# Shaping a nanobody against NlpE

The surface this nanobody covers on NlpE, a copper resistance protein from Pasteurellaceae, is part strand and part loop. The strands offer aromatic and aliphatic side chains mixed with charged ones, while the loops add aspartates, serines and backbone groups available for hydrogen bonds.

Target sequence: MKKLTLIALATILSACSMLQQKTVSGTYQGTLPCADCEKIEAKLELNNDGTYQYSTIYHKNKEQHPFIEKGTYSWDANKSGVIRLINSDNIAIKVADTYAEFCDASGNTINSKKLNYKLQKVVQ

Starting nanobody: QLQLVESGGGLVQAGGSMRLSCAASRNFSLDSIGWHRQAPGKQRELVAKIFRTITDYADSVKGRFTISRDNTKNTVYLQMNSLKVEDTAVYYCAASYFGEDLIYWGQGTQVTVSS

Folding the sequences together gives this model.
Amino acid sequence: MKKLTLIALATILSACSMLQQKTVSGTYQGTLPCADCEKIEAKLELNNDGTYQYSTIYHKNKEQHPFIEKGTYSWDANKSGVIRLINSDNIAIKVADTYAEFCDASGNTINSKKLNYKLQKVVQ
Amino acid sequence: QLQLVESGGGLVQAGGSMRLSCAASRNFSLDSIGWHRQAPGKQRELVAKIFRTITDYADSVKGRFTISRDNTKNTVYLQMNSLKVEDTAVYYCAASYFGEDLIYWGQGTQVTVSS
Repeated sequence: MKKLTLIALATILSACSMLQQKTVSGTYQGTLPCADCEKIEAKLELNNDGTYQYSTIYHKNKEQHPFIEKGTYSWDANKSGVIRLINSDNIAIKVADTYAEFCDASGNTINSKKLNYKLQKVVQ
Repeated sequence: QLQLVESGGGLVQAGGSMRLSCAASRNFSLDSIGWHRQAPGKQRELVAKIFRTITDYADSVKGRFTISRDNTKNTVYLQMNSLKVEDTAVYYCAASYFGEDLIYWGQGTQVTVSS
């Protein structure tokens, strides 16, 4: 009785984790606004195993500054459809079917009239 | 949910030195961090900013002020040397992750430079 219950609980938890991560996996690309530069060229890779790579090129004073952030992502506890990049200052990203949208620190969309915070999903 | 707290302000004589600190409630290693100041009756102006290791300064403070960061303490510093009466202002720390739509501000700390 207890052994069967423990096994069933473990397999259910594992299945839920795999299904959720596959929903958002993919490559998202685009240009983001920059607080202290002309623009950010960005690529976000979300993997099925819950890891990510966030590659950026900051364009400042006619120079290019490349950066790579790697780590794990998790679902935000309070905001539906929002993930957190744990190892990149816990950045909040709303993931939709065709894009990933960078959010404020609370996980809310920024809703700019002028600026784009979306990375488009690359289709195969 | 980024909270910024400035400290280190106060009264100082002209020619003196002072260091301001800006402590953040979370990691902000990817943010652009700026010190701004507002004198009475004046508009708020940028004093210094840091992004990663890249720094920029207002012309009025170049050679006198130094911005630095310690990511292990989630803190940015403004070292102010050779202070002048015209440096008197409320100094604010600001952090921005992306463009102009998303800036987080501290409450400010008063710096008063007496002659």

Residues are numbered sequentially along each chain, not by an antibody scheme. At the start, the binder's CDR1 loop sits against target Asp89, CDR2 covers the strands around target Tyr58 and Phe67, and CDR3 reaches target Phe102 and Tyr117. Every structure and outcome here is computed, not measured in an assay. Each round edits the best design so far, called the parent.

Round 1. The variant with Ser32Gly in CDR1 and Tyr97Phe, Phe98Tyr and Leu102Phe in CDR3 looks, in the prediction, like a far worse binder than the parent. The original CDR3 side chains rest against target Leu32, Ile91, Phe102, Asp104 and Tyr117, a largely hydrophobic set. The variant cannot be placed reliably on the target, so no single edit can be blamed. The parent stays.

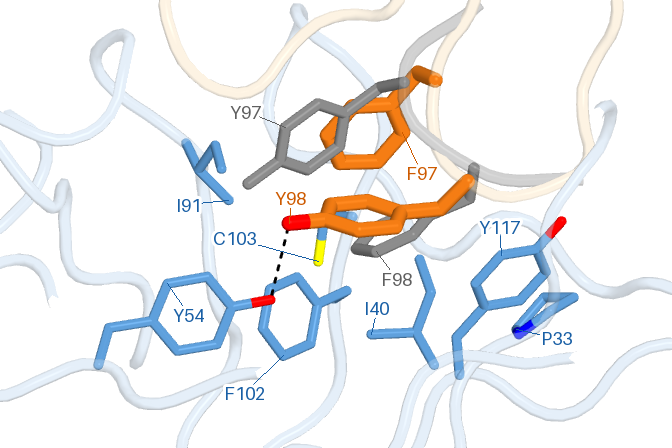
Phe98Tyr and Tyr97Phe near target Ile91, Phe102 and Tyr117, with old side chains gray, new ones orange and target residues blue. Throughout, dashed lines are the polar contacts of just the one model drawn; the text counts only contacts that most of the models share.

Round 2. The model suggests that Ile54Trp in CDR2 and Phe98Val in CDR3 leave affinity far lower than before. Tryptophan extends position 54's reach from target His65 to Lys60 and Phe67. Valine, however, loses phenylalanine's packing against target Leu32, Phe102 and Tyr117 and its backbone hydrogen bond to Ala35, and the binder shifts. Valine may be too short for that patch, though the edits are not separated. Neither is kept.

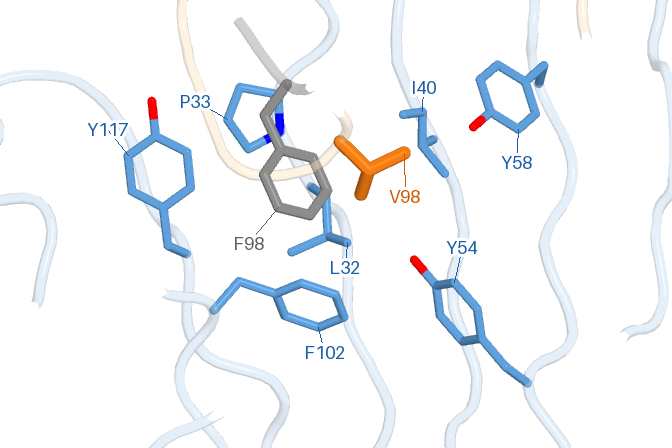
Phe98Val with target Leu32, Phe102 and Tyr117.

Round 3. For Leu102Val in CDR3, the predicted change in binding is a large decrease. The leucine lies against target Asp104, and with valine the model finds no dependable arrangement of the complex. That modest contact does not explain so large a drop; perhaps leucine also supports the loop's shape. Leucine stays.

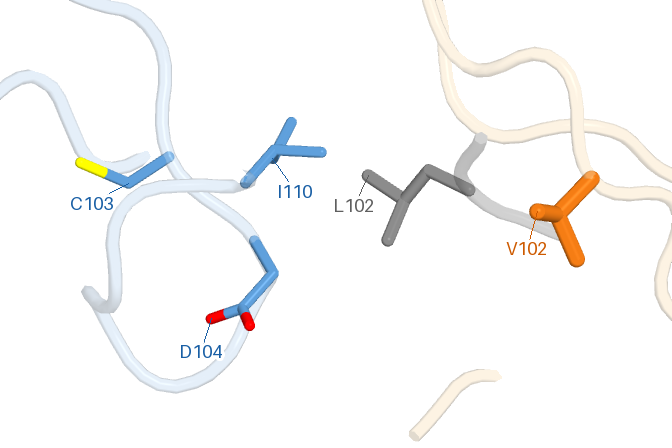
Leu102Val with target Cys103, Asp104 and Ile110.

Round 4. Phe98Leu in CDR3 probably improves binding, according to the model. Leucine touches the same target residues as phenylalanine, Leu32, Phe102 and Tyr117, and keeps the backbone hydrogen bond to target Ala35. The contacts alone do not explain the gain, but a flexible aliphatic side chain may fit this hydrophobic patch more comfortably than a ring. This variant becomes the parent.

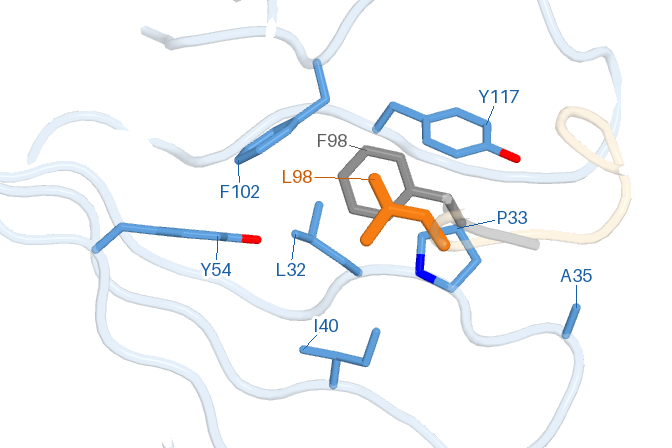
Phe98Leu with target Leu32, Ala35, Phe102 and Tyr117.

Round 5. In terms of predicted binding, combining Asp31Gln, Arg52Tyr, Tyr97Trp and Asp101Ser across the three loops is a large step backward. Glutamine removes a like charge beside target Asp89, and tryptophan adds contact with target Phe102. But Tyr52 trades a salt bridge to target Glu69 for a hydrogen bond, and Ser101 lets go of target Ile110 and Ser112. Those losses may outweigh the gains, and the set is dropped.

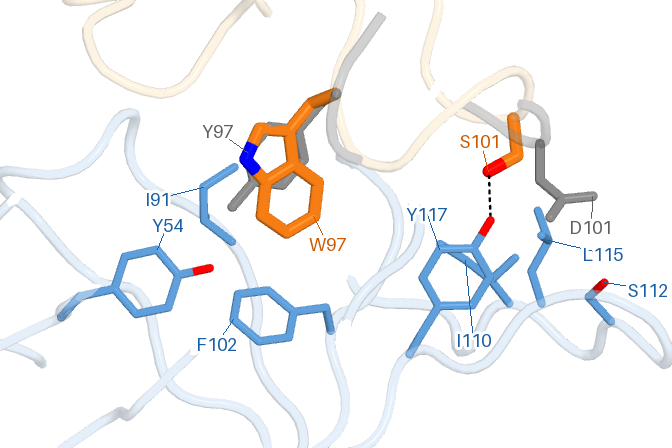
Tyr97Trp and Asp101Ser with target Ile91, Phe102, Ser112 and Tyr117.

Round 6. The variant with Leu30Phe in CDR1 and Tyr104Ile in CDR3 is modelled as a far worse binder than the parent. Binder Leu30 nestles among target Glu69, Ser88, Asp89 and Ile91, with a backbone hydrogen bond to Asp89; phenylalanine keeps only the Ile91 contact. Position 104 loses just a glancing touch on target Asp104. A poorly fitting ring at 30 is therefore a plausible, unproven cause. Neither edit is kept.

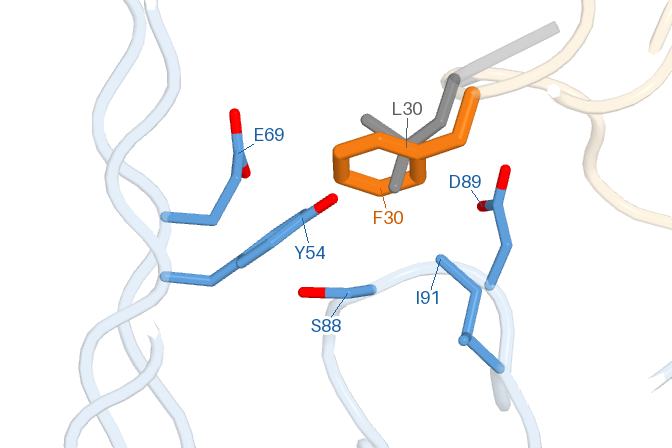
Leu30Phe with target Glu69, Ser88, Asp89 and Ile91.

Round 7. The model suggests that Gly99Leu in CDR3 leaves affinity far lower than before. The glycine makes a backbone-to-backbone hydrogen bond with target Pro33, and a bulky hydrophobic side chain may disturb that close approach. The variant has no trustworthy placement against which to check this idea. The parent is unchanged.

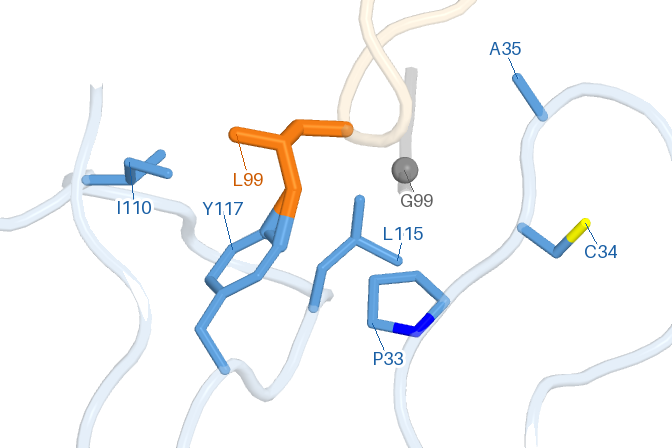
Gly99Leu with target Pro33, Cys34, Ala35 and Tyr117.

Round 8. For Ser29Arg in CDR1 with Gly99Met, Glu100Tyr and Asp101Tyr in CDR3, the computed change in binding is a decrease. Arginine forms a salt bridge with target Glu69, and the large CDR3 side chains find new packing, including methionine against target Leu32 and Phe102. Yet the binder shifts, Asp101's hydrogen bonds to target Ser112 and Tyr117 disappear, and binder Ser32 and Lys49 lose contacts with target Asp36. The added bulk apparently fails to compensate, and the parent stays.

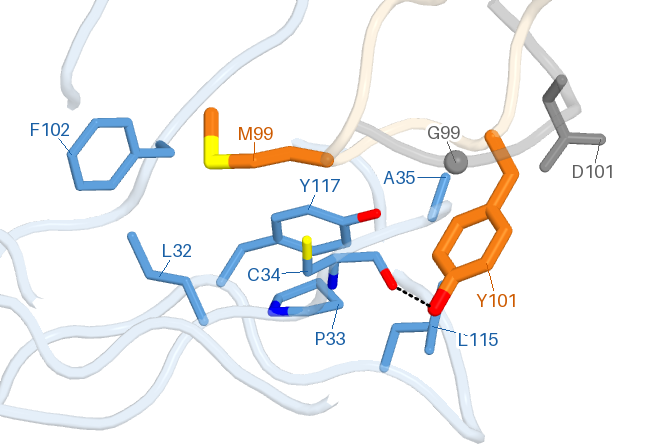
Asp101Tyr and Gly99Met with target Pro33, Phe102 and Tyr117, the old binder overlaid on the new pose.

Round 9. Phe51Leu in CDR2 and Glu100Pro in CDR3 are expected to improve binding greatly. Leucine keeps the contact with target Tyr58 and exchanges Phe67 for Asp36 and Cys37, while neighboring binder Arg52 now packs against and hydrogen-bonds to target Tyr58. Proline settles on target Leu115, which glutamate only brushed. The smaller leucine may make room for the arginine, and proline may stiffen CDR3, but their shares cannot be separated. Both are carried forward.

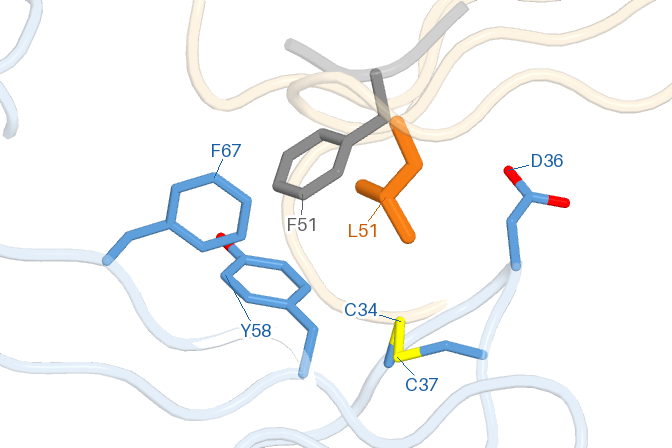
Phe51Leu with target Asp36, Cys37, Tyr58 and Phe67.

Round 10. In terms of predicted binding, Ser96Val in CDR3 is neither a gain nor a loss. Serine grazes target Ala35 and Asp36, whereas valine sits more firmly on Ala35. This small hydrophobic contact seems to add little, and the parent keeps its serine.

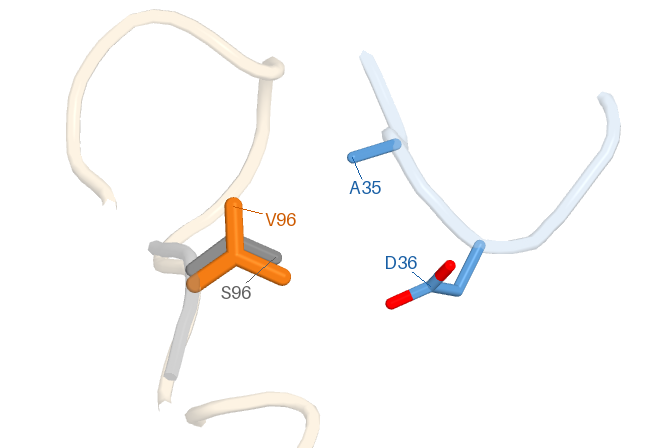
Ser96Val with target Ala35 and Asp36.

Round 11. The Leu30Arg variant, edited in CDR1, looks to the model like a worse binder than the parent. Arginine retains leucine's contacts with target Ser88 and Ile91 and adds salt bridges to Glu69 and Asp89. Over in CDR3, though, binder Leu98 loses its hydrogen bond to target Ala35 and its packing against Tyr117. Attractive local charge pairs may come at the expense of fit elsewhere. Leucine stays.

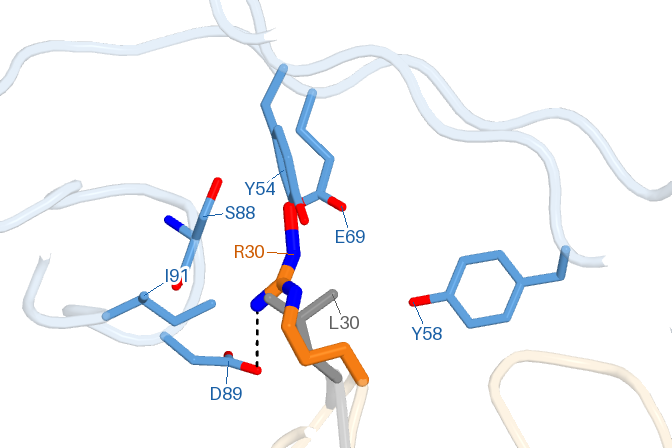
Leu30Arg with target Glu69, Ser88, Asp89 and Ile91.

Round 12. The model suggests that Ser29Thr in CDR1 leaves affinity about where it was. Threonine preserves serine's backbone and side-chain hydrogen bonding to target Asp89 and adds some packing there. The extra methyl group appears tolerated but unrewarded, and the edit is not kept.

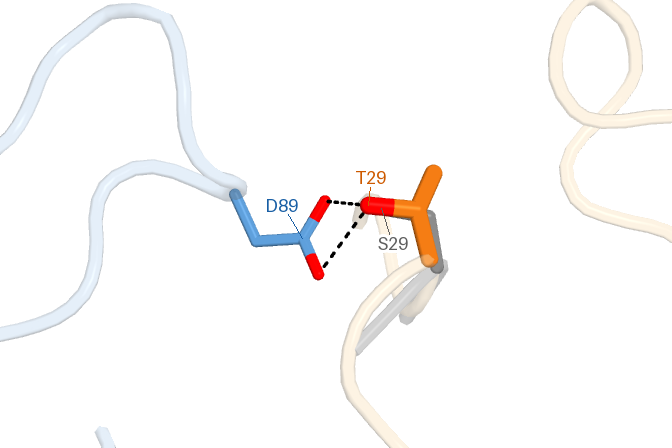
Ser29Thr with target Asp89.

Round 13. For Asp31Asn in CDR1, the predicted change in binding is essentially none. The neutral amide removes a negative charge near target Asp89 and only skims that residue. The repulsion may be mild, or its relief may be offset as binder Arg26 comes near target Arg84, another like-charged pair. The parent stays.

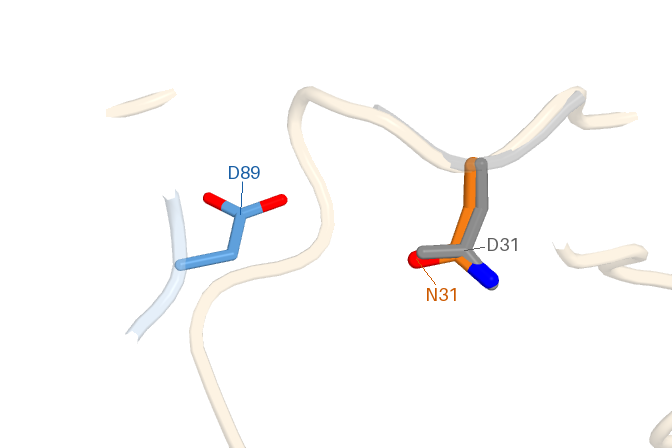
Asp31Asn with target Asp89.

Round 14. Ser29Gly and Ile33Val in CDR1, with Ser96Val and Gly99Asp in CDR3, probably improve binding, by the model's estimate. Where glycine made only light contacts, Asp99 lies against target Ile110 and hydrogen-bonds to Ser112. Binder Leu98 also gains target Ile110 and switches its backbone hydrogen bond from Ala35 to Tyr117, while binder Asp101 gives up target Ile110 and Tyr117. Gly29 keeps only the backbone bond to target Asp89, Val96 rests on target Ala35, and Val33 makes no lasting contact. Ser96Val was neutral alone, so the rearrangement around Asp99 is an appealing explanation, but it is not isolated. All four edits enter the parent.

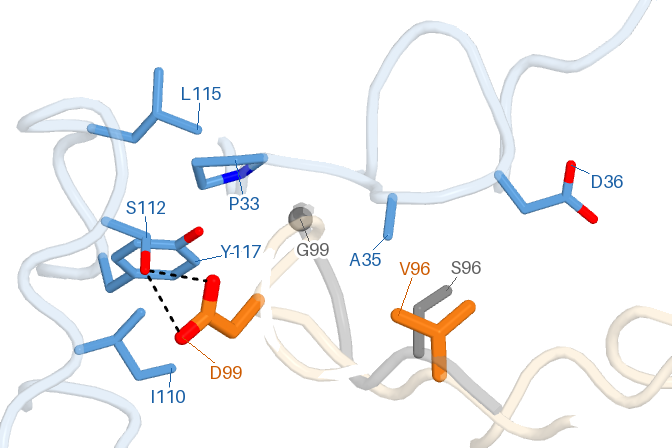
Gly99Asp and Ser96Val with target Ala35, Ile110 and Ser112.

Round 15. In terms of computed binding, Lys49Trp in CDR2 with Asp99Gln in CDR3 is a step backward. Tryptophan removes a like charge near target Lys60, but replaces lysine's salt bridge to target Asp36 with a hydrogen bond. Glutamine still touches target Ile110 but loses the bond to Ser112, and binder Arg52 loses its bond to target Tyr58. Either replaced charge could matter, and both edits are dropped.

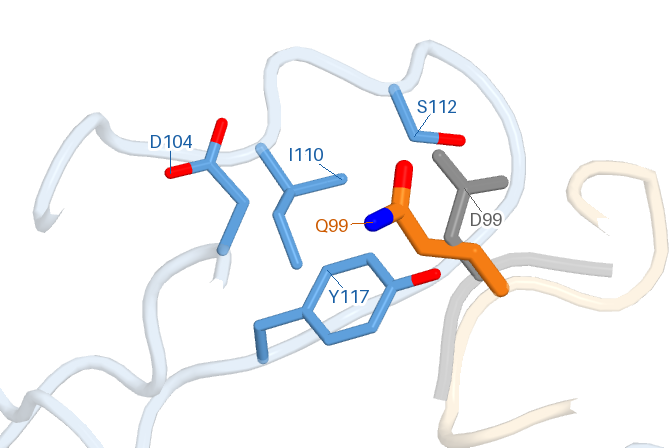
Asp99Gln with target Ile110, Ser112 and Tyr117.

Round 16. The variant with Ser32Asp in CDR1 and Arg52Lys in CDR2 is predicted to be a far worse binder than the parent. Serine hydrogen-bonds to target Asp36, whereas aspartate sets one negative charge against another. Lysine preserves the salt bridge to target Glu69 but lacks arginine's hydrogen bond to Tyr58. Both changes plausibly hurt, and neither is kept.

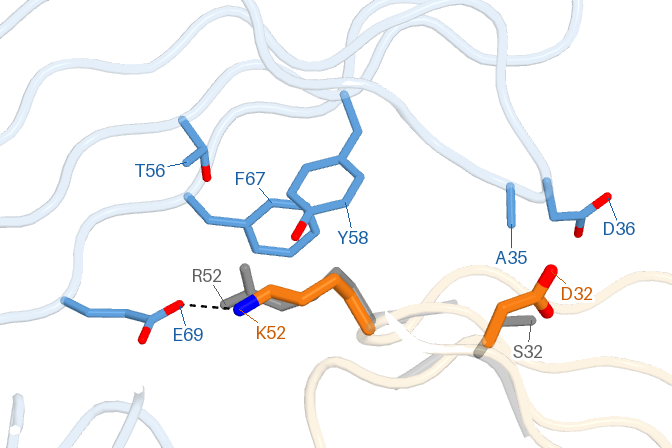
Arg52Lys and Ser32Asp with target Asp36, Tyr58 and Glu69.

The best design overall comes from round 14 and carries Ser29Gly, Ile33Val, Phe51Leu, Ser96Val, Phe98Leu, Gly99Asp and Glu100Pro. It is predicted to bind far better than the start, and its interface is modelled with confidence.

Final nanobody: QLQLVESGGGLVQAGGSMRLSCAASRNFGLDSVGWHRQAPGKQRELVAKILRTITDYADSVKGRFTISRDNTKNTVYLQMNSLKVEDTAVYYCAAVYLDPDLIYWGQGTQVTVSS

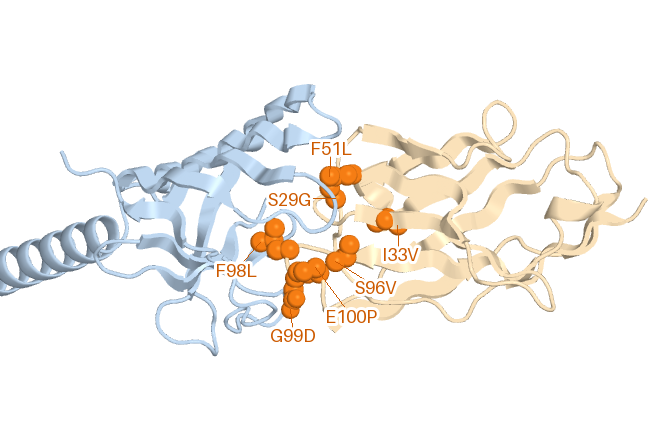
The final complex, with the target pale blue, the binder pale orange and side chains that differ from the start as orange spheres.

What does NlpE want from a binder? The predictions favor medium-sized aliphatic side chains at three binder positions: Leu98 against target Phe102 and Tyr117, Leu30 against target Ile91, and Leu51 against target Tyr58. Single edits support the first two, while Leu51 arrives together with Pro100.

Around these, they favor matched polar partners. Binder Ser32 and Lys49 offer a hydroxyl and a positive charge to target Asp36, and binder Arg52 engages target Tyr58 and Glu69. Binder Asp56, never varied, pairs with target Lys60. In CDR3, the Asp99, Pro100, Asp101 stretch suits the target loop bearing Ile110, Ser112 and Lys113. Binder positions 29, 31 and 96 tolerate modest changes.

The predictions argue against arginine at binder position 30, leucine at 99 and valine at 102. Less directly, from combined edits, they discourage an acid facing target Asp36, a short side chain at 98, and new aromatic bulk that displaces existing salt bridges and hydrogen bonds.